Target, a DUF2470 domain-containing protein from Stackebrandtia: MSNPFTPEVIAAITRHMNHDHGEDTLLICRGVGGHPDATAATMDTFDGDGADFTATVGGSPTTLRIPWSRPLTQRAEVRPEIVRIFHESRAKLGLAD

Starting nanobody, numbered sequentially along the chain: QVQLQESGGGLVQPGGSLRLSCAASGRTFSRFIASWFRQAPGKEREFVAVADLADDVAFYADSVQGRFTVSRDDAKNTVYLQMNSLKPEDTAVYYCAILTDSDSLLGFSYWGQGTQVTVSS

In silico complex, binder last:
């Protein structure tokens, strides 16, 4: 049940996604997250099994969870897995890489 | 500046194997995320694999999971894509790309020119 990631690691990664990659976070929620009409998104938190996001859909907040492709236990796994999810989301939306 | 050069492509029969190389020049990286993409004729470029090779971490597109493996040789500043059990649908130009030690998580700073892989009997 315990989260393998410390609060410090979670805060660093979510802050980076929200402050530096807000458009990428939005694309993830639009694609893999299943809300193609979302207009804004934040990455809220994550654990060993997935990540939780809030997307703005029709002007209202909608929470969603995206599972990892496999359980993660190391900080070094999170960044590559987010990159994988991002490209899967772009493919679902018909966007070129 | 960094330059990437892919090599190792070619013609191979279904079920065969190839190893692609992506050599980086210009500077040595202490840490980077390496990715492979491919583009088949008339199709959009698609994701193949991503790895943080300093920590031996890799993730793959579903279509290649279990058949392709990313690795590196730090001494040669080179990233590899080992492709096994090749299928005709793996036919594409393969590109490598890297994220360097910048703060960007999702922007690839450098791209190679591509190497052709053709799987045909």
């Amino acid at each position: 049940m315990s989260n393998p990631f410390t609060p410090e690691v979670i805060a660093a990664i979510t802050r980076h996604m929200n402050h530096d990659h807000g458009e990428d976070t939005l694309l993830i929620c639009r694609g893999v997250g299943g809300h193609p009409d979302a207009t804004a998104a934040t990455m809220d938190t994550f654990d060993g099994d997935g990540a939780d996001f809030t997307a703005t859909v029709g002007g209202s907040p909608t929470t969603l969870r995206i599972p990892w492709s496999r359980p993660l236990t190391q900080r070094a796994e999170v960044r590559p897995e987010i990159v994988r999810i991002f490209h899967e989301s772009r493919a679902k939306l018909g966007l070129a890489d | 500046q960094v330059q990437l050069q892919e090599s190792g492509g070619g013609l191979v029969q279904p079920g065969g194997s190839l190893r692609l190389s992506c050599a980086a020049s210009g500077r040595t990286f202490s840490r980077f995320i390496a990715s492979w993409f491919r583009q088949a004729p008339g199709k959009e470029r698609e994701f193949v694999a991503v790895a943080d090779l300093a920590d031996d971490v890799a993730f793959y597109a579903d279509s290649v999971q279990g058949r392709f493996t990313v690795s590196r040789d730090d001494a040669k500043n080179t990233v590899y894509l080992q492709m096994n059990s090749l299928k005709p649908e793996d036919t594409a130009v393969y590109y490598c790309a890297i994220l360097t030690d910048s703060d960007s998580l999702l922007g690839f700073s450098y791209w190679g020119q591509g190497t052709q892989v053709t799987v045909s009997s």

The structures and binding effects below may be plausible, but all are computed rather than measured.

The first design, p.Ser102Leu/p.Asp103Glu in the binder's CDR3, is strongly disfavored by the calculation against the starting nanobody, which remains the reference. Ser102 only grazes target Arg79, and Asp103 brushes target His16 and His21. The variant cannot be placed reliably, and those faint contacts do not explain so large a drop.

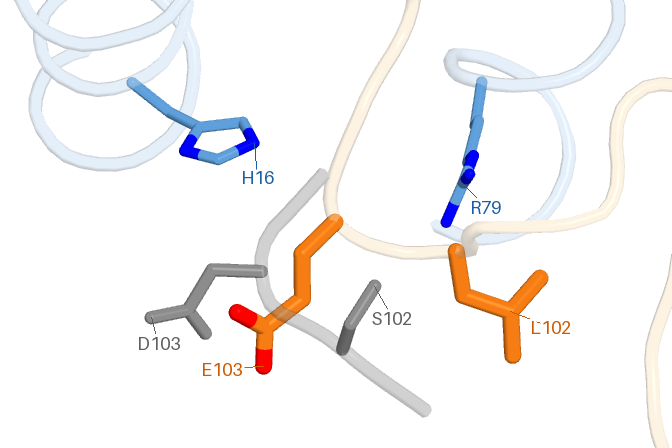
The p.Ser102Leu/p.Asp103Glu swaps, with old side chains in gray, new ones in orange, and target His16 and Arg79 in blue. Throughout, dashed lines are the polar contacts of just the one model drawn; the text follows the consensus of the predictions, so the two can differ.

With p.Ala58Arg/p.Leu106Phe, the nanobody badly underperforms in silico. In the reference, the backbone of CDR2 Ala58 hydrogen-bonds to target Arg70, while CDR3 Leu106 sits in a largely hydrophobic target patch of Met17, His21, Asp24, Ile82, Val83 and Phe86. A rigid ring may fit poorly from this position, but no dependable complex emerges, and either swap could be responsible.

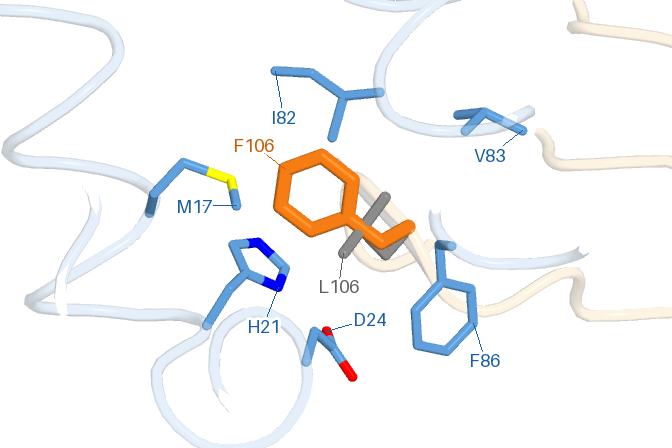
The p.Leu106Phe swap among target Met17, His21, Asp24, Ile82, Val83 and Phe86.

The CDR3 pair p.Leu105Phe/p.Phe108Tyr is predicted to bind more tightly and becomes the reference. Leu105 lies against target His16, Met17, His21 and Arg79, whereas Phe105 takes over the patch that Leu106 occupies in the starting design, and its backbone hydrogen bond moves from target His21 to Asp24. At binder position 108, packing against target Val83 and His87 gives way to a hydrogen bond with His87. These changes apparently outweigh losing the bond from binder Ser104 to target Arg79 and some packing by binder Val57, though neither swap can be credited alone.

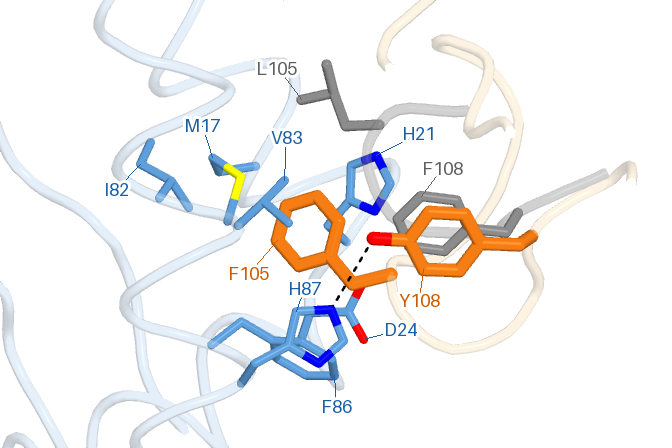
The p.Leu105Phe/p.Phe108Tyr swaps, with the old binder laid onto the new pose, near target Met17, His21, Asp24, Val83, Phe86 and His87.

Next, p.Phe59His/p.Asp101Glu is predicted to bind far more weakly. Phe59 in CDR2 spans target Arg70, Leu72, Glu77, Pro80, Glu81 and Arg84, and Asp101 in CDR3 forms a salt bridge with target Arg79. A smaller, more polar ring might cover that surface poorly, and a longer acid might misalign the bridge, but there is no trustworthy pose to check.

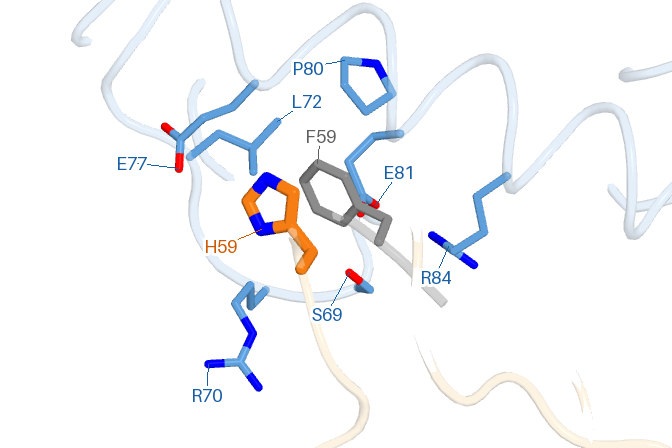
The p.Phe59His swap facing target Arg70, Leu72, Glu77, Pro80, Glu81 and Arg84.

On its own, p.Leu99Glu is heavily disfavored by the calculation. CDR3 Leu99 rests on target Arg79, while Glu99 meets target Val83 and His87 and hydrogen-bonds to the latter. The nanobody shifts, gaining some contacts but losing others, including binder Phe47 on target His87 and binder Val50 on target Val83. The new bond probably cannot repay the cost of putting a charge against hydrophobic surface.

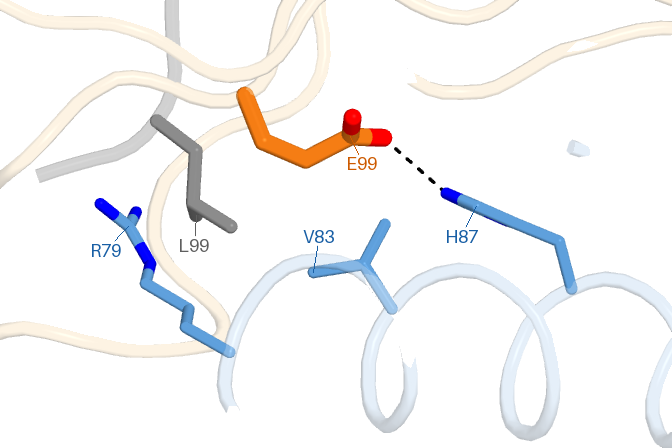
The p.Leu99Glu swap with target Arg79, Val83 and His87.

In CDR1, p.Phe32Tyr leaves predicted binding essentially unchanged and is not kept. Neither ring makes lasting contact with the target, so the added hydroxyl presumably has little to act on. Binder Val57 regains contact with target Ala76, to no evident benefit.

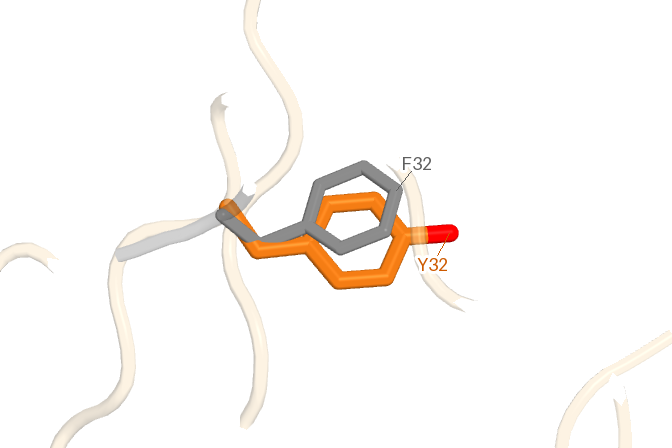
The p.Phe32Tyr swap, with no target residue close enough to draw.

The design with p.Thr100Glu performs about level with the reference in silico, so Thr100 stays. Both residues hydrogen-bond to target Arg79 through the CDR3 backbone, which may be why the side chain matters little.

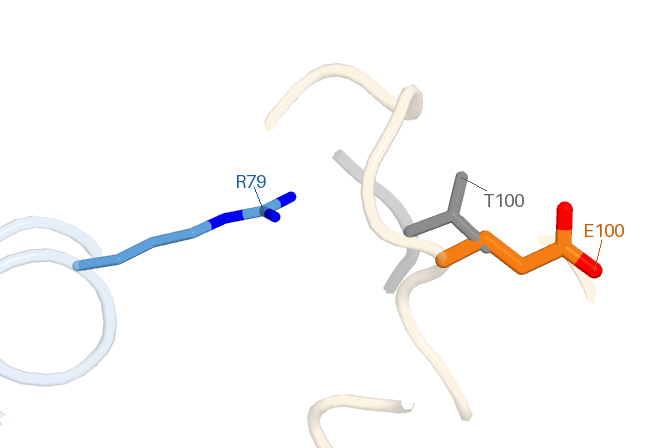
The p.Thr100Glu swap beside target Arg79.

Combining p.Asp52Phe/p.Asp101Glu gives a design that underperforms severely in silico. Asp52 in CDR2 only skims target Ala76 and Pro80, and a phenyl ring may be too bulky there. The variant has no reliable placement, and it again alters the binder's salt bridge to target Arg79. Both designs containing Glu101 fare poorly, but neither isolates it.

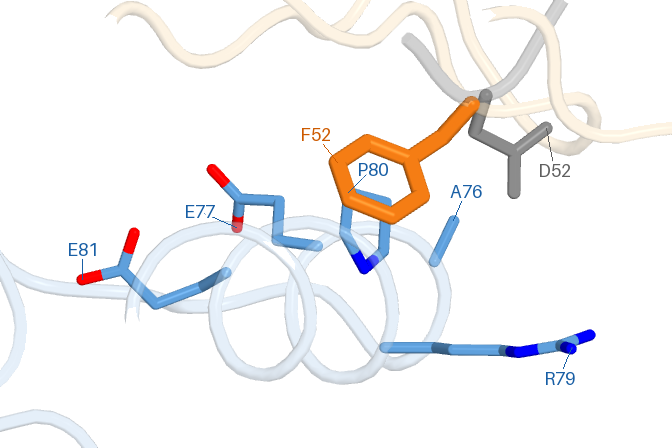
The p.Asp52Phe swap, with the variant laid onto the earlier pose, near target Ala76, Glu77, Arg79, Pro80 and Glu81.

For p.Ile33Pro/p.Val57Ile, the prediction is weaker binding. CDR1 Ile33 touches target Arg79 and Pro80, but proline retains only Arg79. In CDR2, Ile57 adds target Ala76 and Pro80 to the Glu77 contact that valine makes. Proline's shorter reach or constrained backbone may cost more than that extra packing returns.

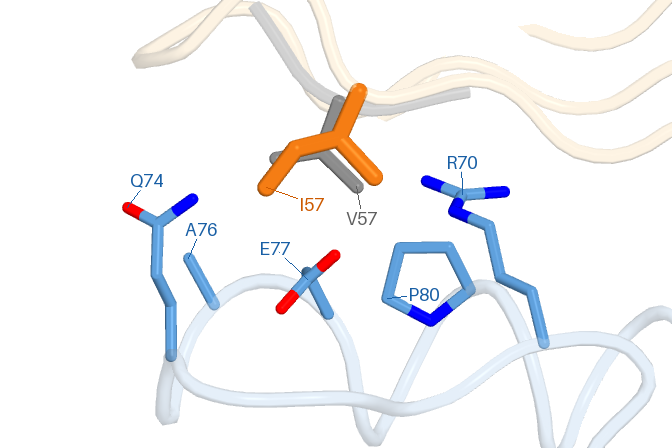
The p.Val57Ile swap with target Arg70, Gln74, Ala76, Glu77 and Pro80.

The calculation strongly disfavors the single swap p.Phe59Gln. It removes the ring lying across target Leu72, Pro80 and their charged neighbors, and no convincing complex remains. Here the loss belongs to binder position 59 alone. Arginine and glutamate have nonpolar stems beneath their charged tips, so this surface likely suits a flat hydrophobic ring better than a flexible amide.

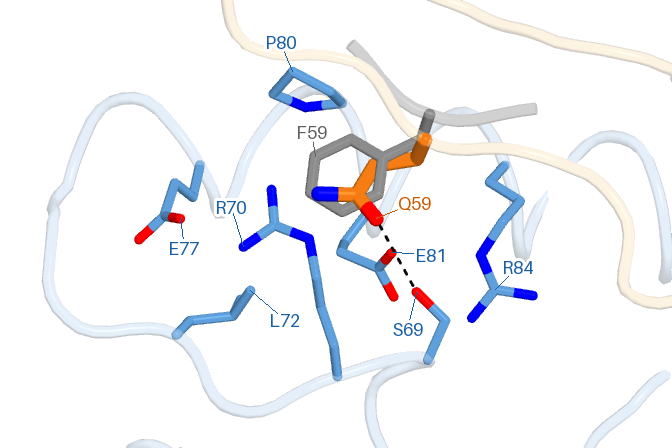
The p.Phe59Gln swap opposite target Arg70, Leu72, Glu77, Pro80, Glu81 and Arg84.

Back in CDR3, p.Asp103Ser is predicted to bind much more tightly and is carried forward as the reference. Asp103 makes glancing contact with target His21 and Arg79, and Ser103 sits just as lightly by target Asp20, His21 and Asp24. The backbone of binder Ser102 gains a hydrogen bond to target His21, while binder Thr100 loses its bond to target Arg79. Removing a negative charge near the target's aspartates probably relieves repulsion and lets the loop settle.

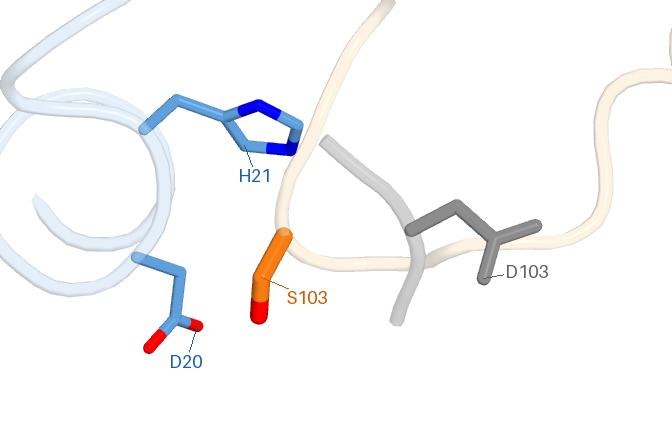
The p.Asp103Ser swap next to target Asp20 and His21.

The p.Phe59Leu/p.Tyr108Lys design underperforms by a wide margin in silico. Leu59 keeps only target Arg70 and Glu81 from the ring's broad footprint, and Lys108 loses the hydrogen bond to target His87 without finding a steady partner. The nanobody also moves, pulling its framework Phe47 off that histidine. Hydrophobicity alone may not suffice at position 59, although the lysine confounds the comparison.

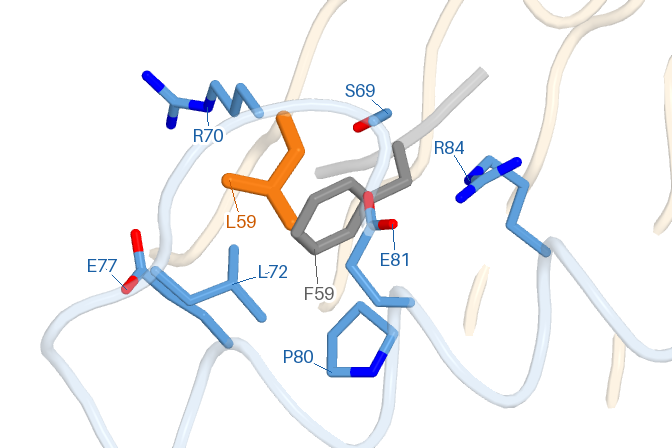
The p.Phe59Leu swap with target Arg70, Leu72, Glu77, Pro80, Glu81 and Arg84.

With p.Val50Trp/p.Ser104Ala, predicted binding is far weaker. CDR2 Val50 nestles against target Pro80 and Val83, whereas CDR3 Ser104 hardly reaches target His21 and Asp24. Crowding by the much larger tryptophan seems the likelier cause, but the variant's position is too uncertain to confirm it.

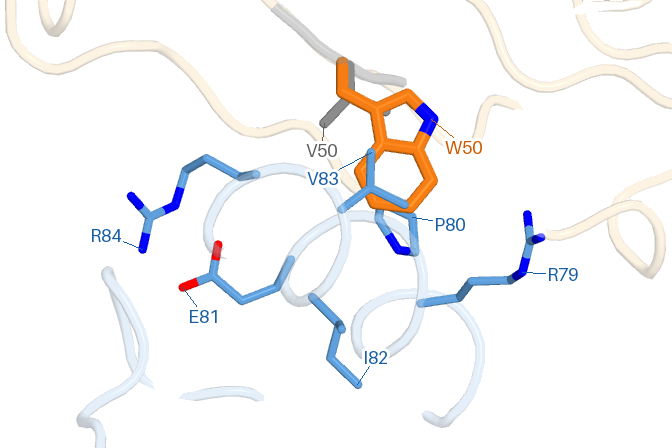
The p.Val50Trp swap, with the variant laid onto the earlier pose, against target Arg79 through Arg84.

The adjacent CDR1 swaps p.Ile33Leu/p.Ala34Thr are favored by the calculation, making this the new reference. Ile33 by now touches only target Pro80, while Leu33 reaches Arg79 too, perhaps because it branches farther from the backbone. Binder position 34 makes no steady target contact before or after, though an indirect contribution is possible. The gain comes despite a lost backbone hydrogen bond between binder Phe47 and target Asp97.

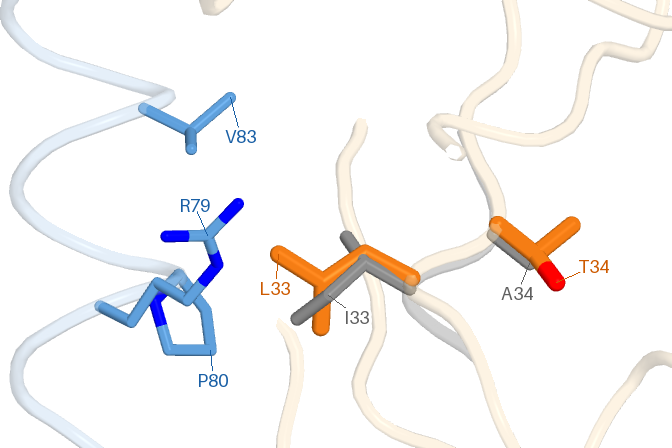
The p.Ile33Leu/p.Ala34Thr swaps with target Arg79, Pro80 and Val83.

In silico, p.Ser104Tyr/p.Tyr108Phe underperforms the reference. Tyr104, like the serine, stays at the margin of the interface, and Phe108 trades the hydrogen bond to target His87 for packing on Val83 and His87. CDR3 gains other packing but loses backbone bonds from Ser102 to target His16 and His21, and from Phe105 to target Asp24. Those polar links seem worth more than the added contact.

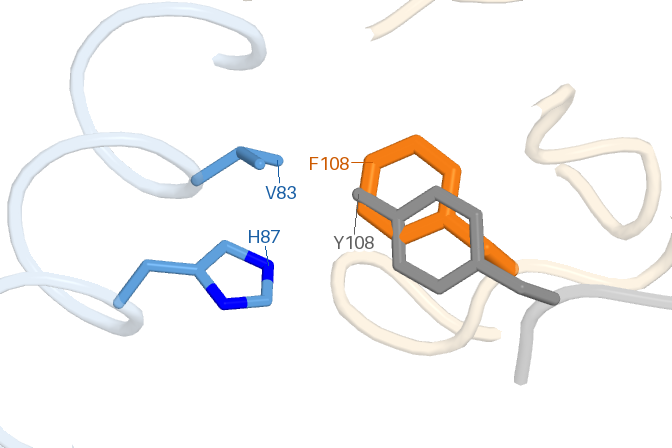
The p.Tyr108Phe swap beside target Val83 and His87.

The pair p.Leu33Tyr/p.Ser103Asp is sharply disfavored by the calculation. Tyr33 keeps leucine's contacts with target Arg79 and Pro80. Where Ser103 rests against target Asp20, however, Asp103 brings like charges together. It gains a backbone bond to target His21, but binder Ser102 loses its bonds to target His16 and His21. Repulsion fits the earlier single swap at position 103, although the tyrosine may also contribute.

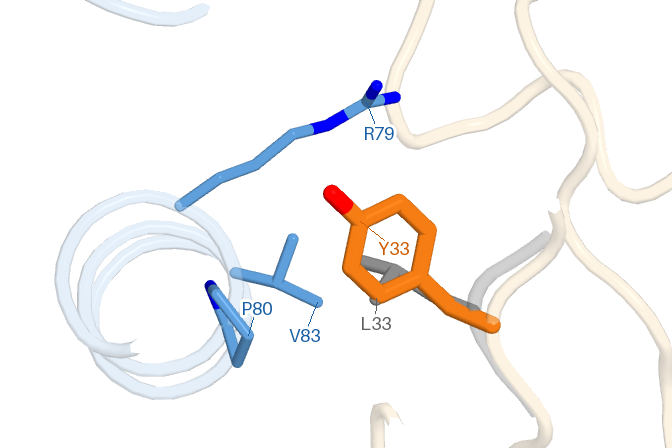
The p.Leu33Tyr swap near target Arg79, Pro80 and Val83.

The best design overall carries p.Ile33Leu/p.Ala34Thr/p.Asp103Ser/p.Leu105Phe/p.Phe108Tyr. Its interface is modelled with confidence, and it is predicted to bind much more tightly than the starting nanobody.

Final sequence: QVQLQESGGGLVQPGGSLRLSCAASGRTFSRFLTSWFRQAPGKEREFVAVADLADDVAFYADSVQGRFTVSRDDAKNTVYLQMNSLKPEDTAVYYCAILTDSSSFLGYSYWGQGTQVTVSS

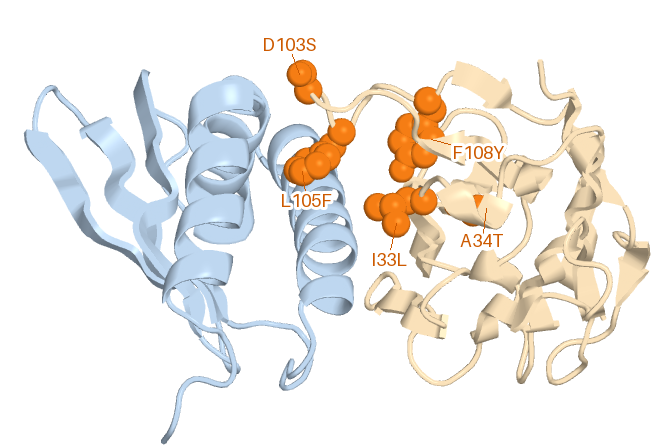
The whole final complex, with the target pale blue, the binder pale orange, and side chains that differ from the start as orange spheres.

Against this target, the predictions favor two aromatic anchors on the binder: Phe59 across the target surface around Leu72 and Pro80, and Phe105 in the patch around target Met17, Ile82, Val83 and Phe86. Modest aliphatic side chains support them, with Leu33 on target Arg79 and Pro80, Val50 on target Pro80 and Val83, and Leu106 on target Phe86 and Arg90. Framework Phe37 and Phe47 lie against target His87, to which binder Tyr108 hydrogen-bonds. The clearest single preference is for small, neutral serine over aspartate at binder position 103, near target Asp20, with the neighboring CDR3 backbone bonding to target His16, His21 and Asp24.

The predictions argue against acidic residues at binder positions 99 and 103, and against replacing Phe59. With less certainty, since these swaps come in pairs, they also discourage bulky rings at binder positions 50, 52 and 106, proline at 33, lysine at 108 and lengthening Asp101.